A valine sits among the arginines and glutamates of a long helix in ribosome-recycling factor from Actinomycetota, a small greasy spot on a highly charged surface. That helix is the site for a 64-residue minibinder, which lays two helices of its own against it. The structures and binding effects described here, however plausible, are all computed rather than measured.

The target sequence is MIDDVMLDAEDKMDKALDAGKHELAAIRTGRANPSMFNGIVVDYYGAPTPLQQLASITIPEARSVIVSPYDRGAMKEIVTAIRESDLGVNPTDDGTVIRVTLPVLTEERRRDYVKLARSRAEESRVQVRGVRAKAKKELEAIKRDGEAGEDDVKRAEAELDALTKRYVEQIDAALATKEAELLEV

The binder starts as RNFYEDVEDTPEEFIEFAEAFMKTIRQFFKENGDGNGEEDREILRELFEDFAEDFAKFIKILQQ

Backbone model:
Amino acid sequence: MIDDVMLDAEDKMDKALDAGKHELAAIRTGRANPSMFNGIVVDYYGAPTPLQQLASITIPEARSVIVSPYDRGAMKEIVTAIRESDLGVNPTDDGTVIRVTLPVLTEERRRDYVKLARSRAEESRVQVRGVRAKAKKELEAIKRDGEAGEDDVKRAEAELDALTKRYVEQIDAALATKEAELLEV
Amino acid sequence: RNFYEDVEDTPEEFIEFAEAFMKTIRQFFKENGDGNGEEDREILRELFEDFAEDFAKFIKILQQ
């Protein structure tokens, strides 16, 4: 069925776009965001507990993070977890909140992250275009088997190309946003 | 502004970009290849044509 092919293609392209956005988001910028802390696990009274469950995270300015524990009894464990993380930061506490300042990205590292972002975006574009190629093969089989008219298949192929263009443009926009973030600081 | 147009970038950046493409192509055919060599070659040709456009845009950015 043409409709089934088109619905499946859009679903797969949406998943490719989401995966690409996730990959781009994982690339650290010089700017703080709460997702940087998603992988931090705190030893909370002997139980490994995600940091997000134990504290609120606010970002008053681009490289400054305030971590406010819900339970001040866990302050020391939270500080330790942040210090031992891969963030490369030295948290300080004042007895009420934990302050983290991100180091400035070197120009060399910033350039490396831009290159990585561009490569991740290309991977995502290729995935979207691969979905188009497979869907086009399925449409041609439908035409060859006489299951739909030539005009209906031609119309579906045009819609598939338009769909592909829309998803590639979204990948390009996500990359442009990420590049702008990496070049700021 | 000229700092991000470092001459040291040219060969390695091109290679890394092409490697991202090739990695993705390998994975695509691993997951979707069905042993129909003619259809797979046609798909591969289309993906390379699209890559050539992406690569041309990539080169243009590096030359600024």
């Amino acid at each position: 069925m043409i409709d089934d092919v088109m619905l499946d293609a859009e679903d797969k392209m949406d998943k490719a776009l989401d995966a690409g956005k996730h990959e781009l988001a994982a690339i650290r910028t010089g700017r703080a965001n709460p997702s940087m802390f998603n992988g931090i696990v705190v030893d909370y009274y002997g139980a490994p507990t995600p940091l997000q469950q134990l504290a609120s995270i606010t970002i008053p300015e681009a490289r400054s993070v305030i971590v406010s524990p819900y339970d001040r009894g866990a302050m020391k464990e939270i500080v330790t977890a942040i210090r031992e993380s891969d963030l490369g930061v030295n948290p300080t506490d004042d007895g009420t909140v934990i302050r983290v300042t991100l180091p400035v990205l070197t120009e060399e590292r910033r350039r490396d992250y831009v290159k990585l972002a561009r490569s991740r975006a290309e991977e995502s574009r290729v995935q979207v275009r691969g979905v188009r190629a497979k869907a086009k093969k399925e449409l041609e089989a439908i035409k060859r088997d006489g299951e739909a008219g030539e005009d209906d298949v031609k119309r579906a192929e045009a819609e598939l190309d338009a769909l592909t263009k829309r998803y590639v443009e979204q990948i390009d926009a996500a990359l442009a946003t990420k590049e702008a973030e990496l070049l700021e600081v | 502004r000229n700092f991000y147009e470092d001459v040291e970038d040219t060969p390695e950046e091109f290679i890394e970009f092409a490697e991202a493409f090739m990695k993705t192509i390998r994975q695509f055919f691993k997951e979707n290849g069905d042993g129909n060599g003619e259809e797979d070659r046609e798909i591969l040709r289309e993906l390379f044509e699209d890559f050539a456009e992406d690569f041309a845009k990539f080169i243009k950015i590096l030359q600024q």

The valine is the target's V126, with R111, K115, R118, R125 and R129 toward one end of the site or beside it, and K134, K136 and K137 toward the other. The binder's first helix runs along the target from K115 to G130, and its second comes back from K137 to R118. Each variant is made from, and compared with, the best design so far, which I call the working design.

With Y4Q, predicted binding goes down. Binder Y4 lies in the N-terminal loop and only grazes the target's R111, yet with glutamine there the binder can no longer be placed with confidence. The aromatic ring may help organize the loop, but so slight a contact does not explain the result.

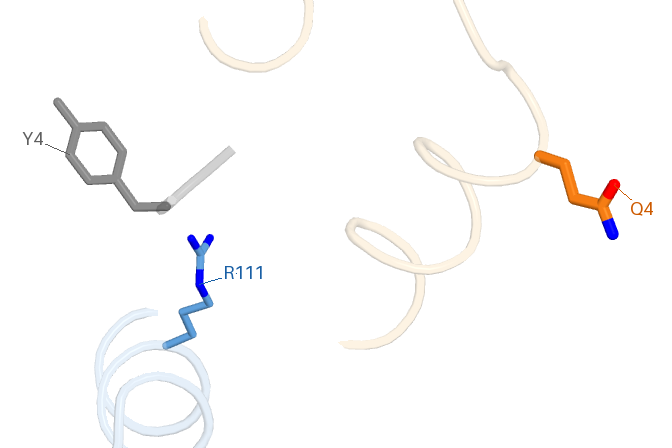
Y4Q near the target's R111, overlaid on the earlier pose, with the old side chain in gray, the new one in orange and target residues in blue. In every panel, a dashed line is a polar contact in that particular model; the discussion ignores those that don't recur across predictions.

For D54G, the computed effect on binding is strongly unfavorable. D54, on the binder's second helix, packs against the target's E122 and R125 and forms salt bridges to R125 and R129, despite the like charge of E122 close by. The glycine variant has no reliable pose. Glycine removes the carboxylate and is also a poor helix former, so either could be responsible.

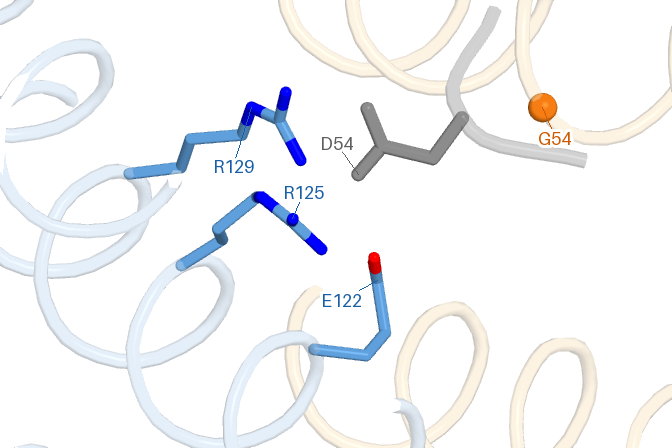
D54G with the target's E122, R125 and R129.

The E13F+I43A+F51L variant appears to have much lower predicted affinity than the working design. On the binder's first helix, E13 packs and pairs its charge with the target's K115. On the second, I43 rests on the target's A133 and F51 brushes E122. The variant, whose docking is uncertain, gives up an acid and shrinks two hydrophobic side chains at once, so I cannot assign the loss to any one substitution.

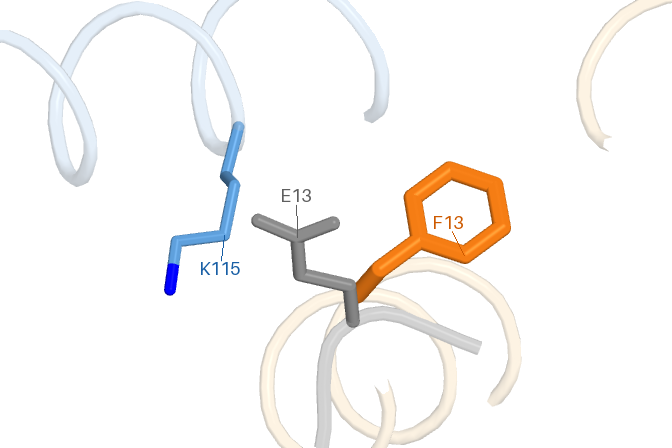
E13F beside the target's K115, overlaid on the earlier pose.

With I25A, predicted binding goes up. This position on the binder's first helix makes only glancing contact with the target's V126, both before and after, so the contacts offer no explanation. Alanine favors a helix more than the beta-branched isoleucine does, and its smaller size may let neighboring side chains settle. I25A joins the working design.

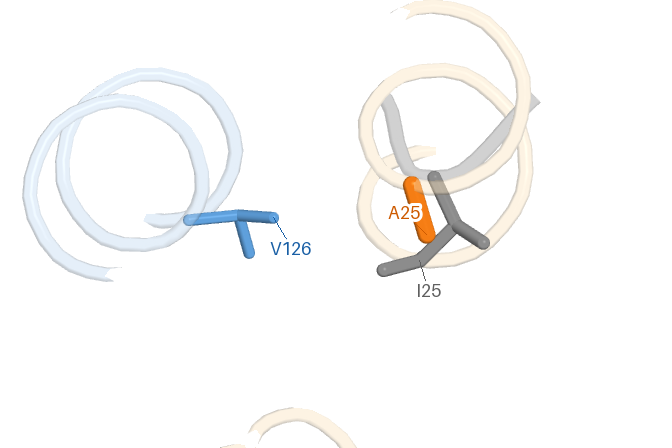
I25A near the target's V126.

The prediction for F21V comes out strongly unfavorable. Binder F21 projects from the first helix and packs on the target's V126, and with valine in its place no dependable pose emerges. Valine is still hydrophobic, so I infer that greasiness alone is not enough. The reach and broad face of the ring are probably needed to cover V126.

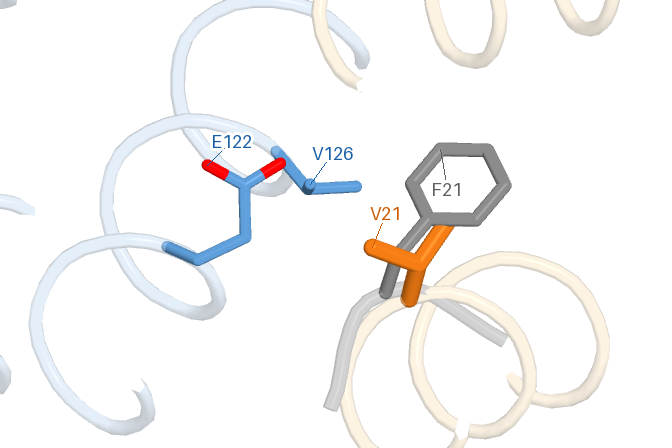
F21V with the target's E122 and V126, overlaid on the earlier pose.

A25D looks to have far lower modelled affinity than the working design. The alanine just skims the target's V126, and the aspartate variant cannot be docked convincingly. Since both isoleucine and alanine are accommodated at binder position 25, size is unlikely to be the problem. More likely, aspartate puts a charge into a sheltered, nonpolar spot and weakens the helix as well.

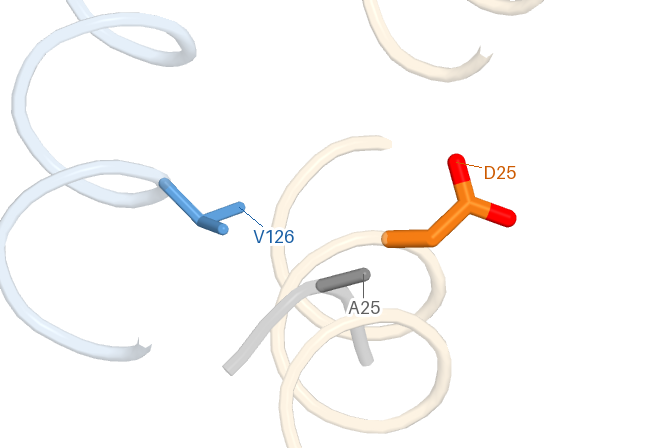
A25D near the target's V126.

With F3A+D34L+L47Q, predicted binding goes down sharply. In the working design, binder F3 lightly touches the target's R111, D34 in the loop between the helices forms a salt bridge with K137, and L47 on the second helix packs against R129. The variant has no trustworthy pose. A leucine suits the aliphatic stem of an arginine, and an aspartate suits a lysine, so there are several plausible losses here that cannot be separated.

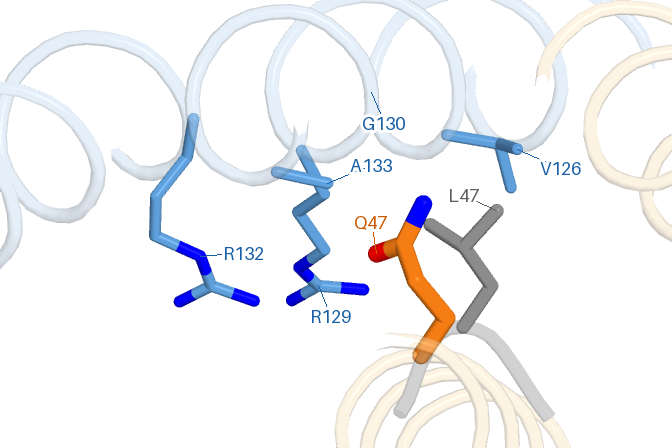
L47Q among the target's V126, R129, G130, R132 and A133.

For F58L, the computed effect is strongly favorable. F58, near the end of the binder's second helix, packs on the target's R118, whereas leucine hardly reaches it. Meanwhile binder E13 gains a salt bridge to R118. My reading is that the smaller side chain leaves the arginine free to meet the glutamate, so that giving up some packing buys a better charge pairing. F58L is carried forward alongside I25A.

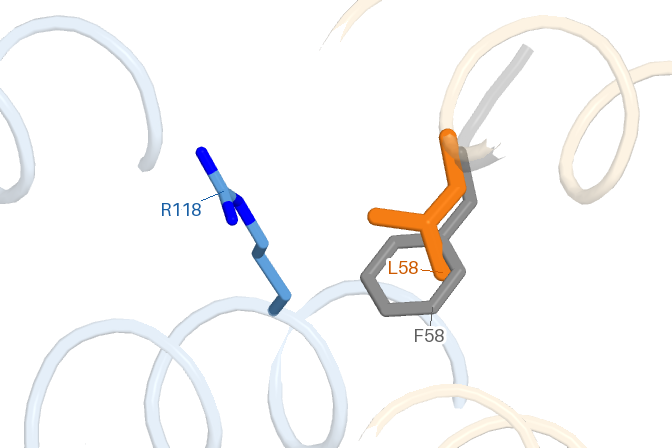
F58L beside the target's R118.

E13D+I43W+D54Q seems, by prediction, to bind far more weakly than the working design. It shortens the binder acid that reaches the target's R118, puts a bulky indole where isoleucine fits against A133, and neutralizes the acid facing R125 and R129. The model finds no convincing placement. Trouble at position 54 would be consistent with D54G, but the other substitutions could contribute just as much.

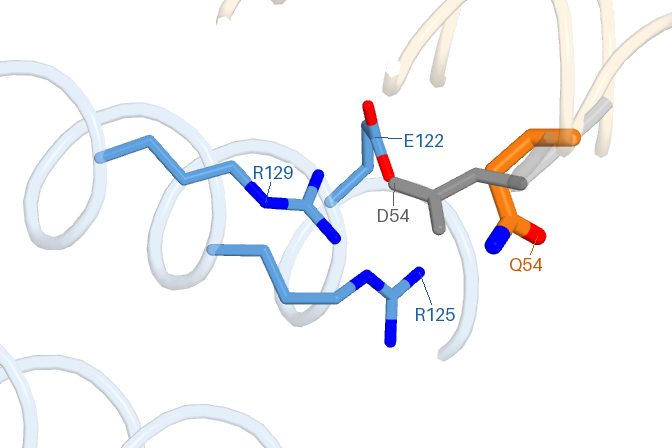
D54Q with the target's E122, R125 and R129, overlaid on the earlier pose.

With E13V, predicted binding goes down. Binder E13 lies against the target's K115 and pairs with R118, while valine keeps no steady contact with the target at all. This time position 13 changes alone, and the result suggests that it benefits from a long acidic side chain, able to run along the lysine and still reach the arginine.

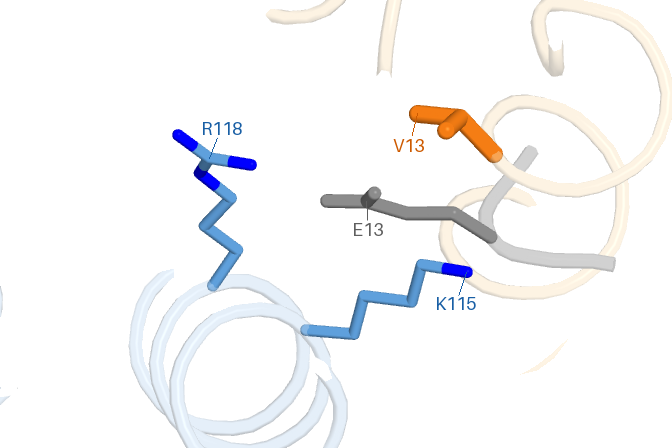
E13V with the target's K115 and R118.

The computed verdict on F21R is strongly unfavorable. The binder's ring on the target's V126 is gone, and the pose becomes uncertain. Arginine has the length that valine lacks, but it brings a positive charge to a nonpolar contact, with the target's R125 nearby. Taken with F21V, this suggests that the position needs bulk and hydrophobicity together.

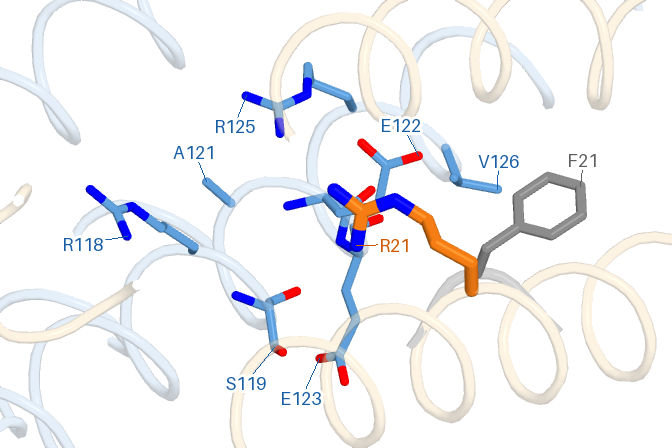
F21R amid the target's R118, S119, E122, E123, R125 and V126, overlaid on the earlier pose.

E46D appears to have about the same predicted affinity as the working design. E46, on the binder's second helix, forms a salt bridge with the target's K136, and the shorter aspartate makes no lasting contact. A hydrogen bond from binder N32 to the target's K134 also disappears. These interactions probably contribute little, as is common for polar contacts exposed to water. The working design keeps E46.

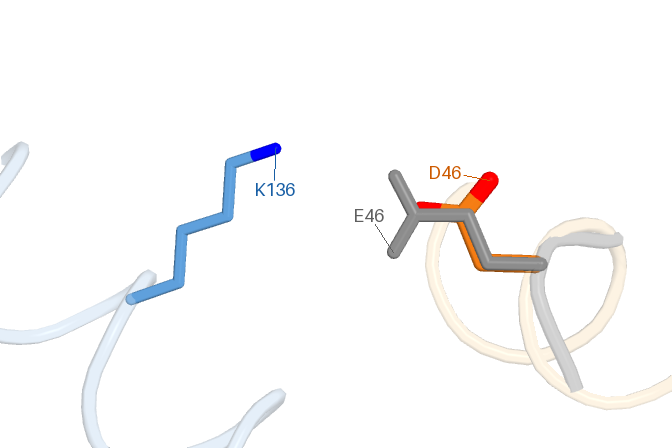
E46D near the target's K136.

With A20S, predicted binding goes down. A20, on the binder's first helix, sits snugly against the target's S119 and E123. Serine still packs on E123 and adds a hydrogen bond to it, but loses the packing on S119. The new bond presumably does not repay the cost of taking a hydroxyl out of water, and serine is the weaker helix former.

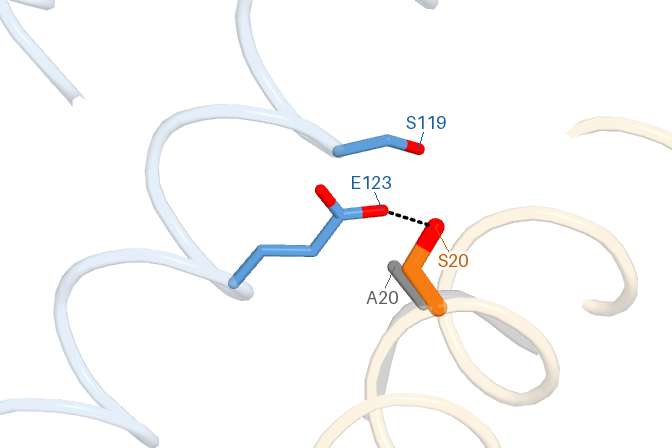
A20S against the target's S119 and E123.

For D9E, the computed effect is essentially neutral. D9, in the binder's N-terminal loop, forms a salt bridge with the target's R111, whereas glutamate only brushes R111 and K115. The hydrogen bond from binder N32 to the target's K134 again drops out. The charge is conserved, and its exact pairing seems to matter little at this edge of the site. D9 stays.

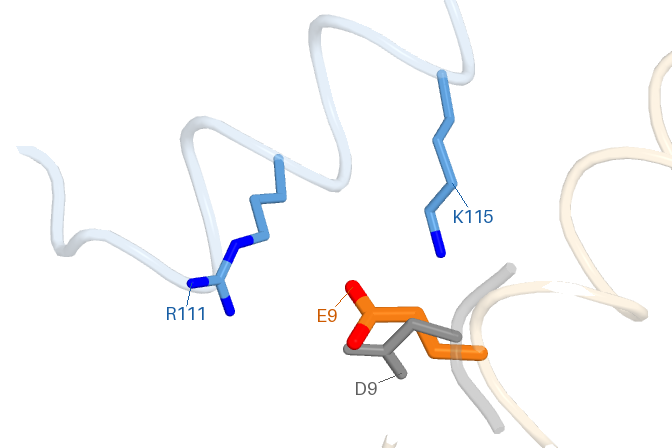
D9E with the target's R111 and K115.

F14S+T24A+Q27R appears to have higher predicted affinity than the working design. All three positions are on the binder's first helix. Position 14 has no steady target contact before or after. A24 keeps the threonine's packing on the target's E123 and V126 and adds a backbone hydrogen bond to Q127, which R27 now grazes where the glutamine had no steady partner.

Elsewhere, binder F28 gains packing on the target's Q127 and V131, and D34 gains a salt bridge to K134. Against that, N32 loses its earlier hydrogen bond to K134, and the salt bridges from E46 to K136 and from D50 to R129 are lost. A smaller residue at position 24 may let the helix sit closer, but no variant isolates it, so the credit belongs to the set. All three substitutions enter the working design.

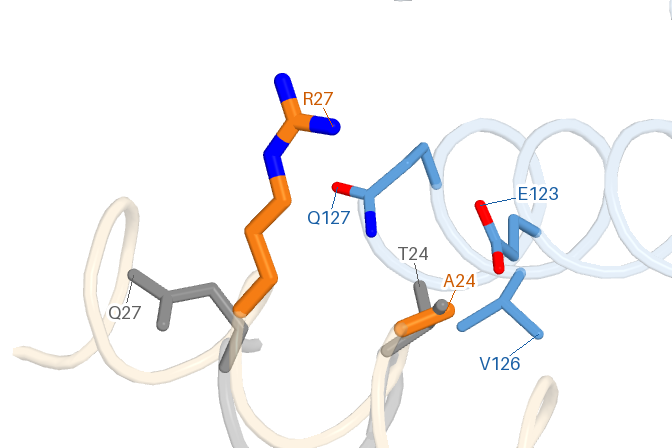
T24A and Q27R with the target's E123, V126 and Q127.

With D54N, predicted binding goes down steeply. Asparagine is nearly the same shape as the binder's aspartate, but cannot form its salt bridges to the target's R125 and R129, and the pose is no longer reliable. Any relief from repulsion by the target's E122 evidently does not compensate. Loss of negative charge is common to the glycine, glutamine and asparagine variants, and this one makes it the likeliest explanation.

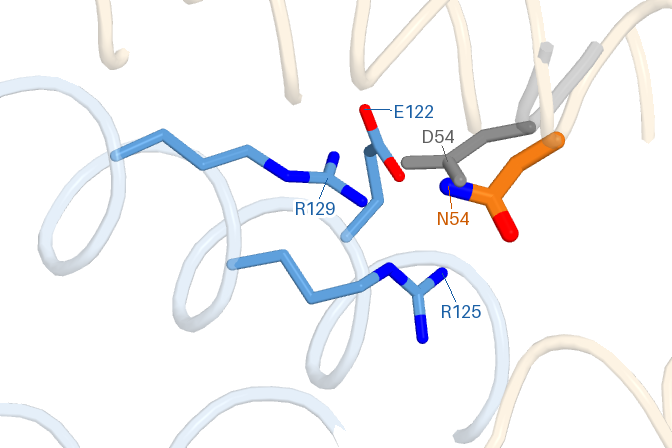
D54N with the target's E122, R125 and R129, overlaid on the earlier pose.

The best design overall is therefore F14S+T24A+I25A+Q27R+F58L. It has a confidently modelled interface and is predicted to bind far better than the starting design.

Its sequence is RNFYEDVEDTPEESIEFAEAFMKAARRFFKENGDGNGEEDREILRELFEDFAEDFAKLIKILQQ

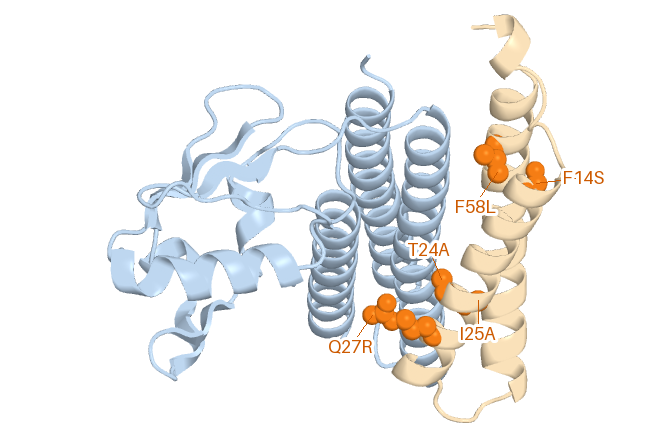
The whole final complex, with the target in pale blue, the binder in pale orange and the side chains that differ from the start as orange spheres.

Against this target, the predictions favor a hydrophobic center with acids placed to meet the arginines. The clearest preferences are a large nonpolar side chain at binder position 21, where phenylalanine covers the target's V126, and an aspartate at 54 facing R125 and R129. Glutamate at 13 is favored for the target's R118, with leucine rather than phenylalanine at 58 apparently leaving it room. Along the binder's first helix, alanine is preferred at 20 and 25, and at 24 as part of a combined change. Binder F17, F28, I43, L47 and F51 complete the packing, and D34, E39 and E42 meet the target's K134 and K137, though none of these is tested alone.

The predictions argue against neutralizing binder position 54 or 13, shrinking or charging 21, putting an acid at 25 or a hydroxyl at 20, and trading Y4 for glutamine. They are more forgiving at the edges, where either acid serves at binder positions 9 and 46.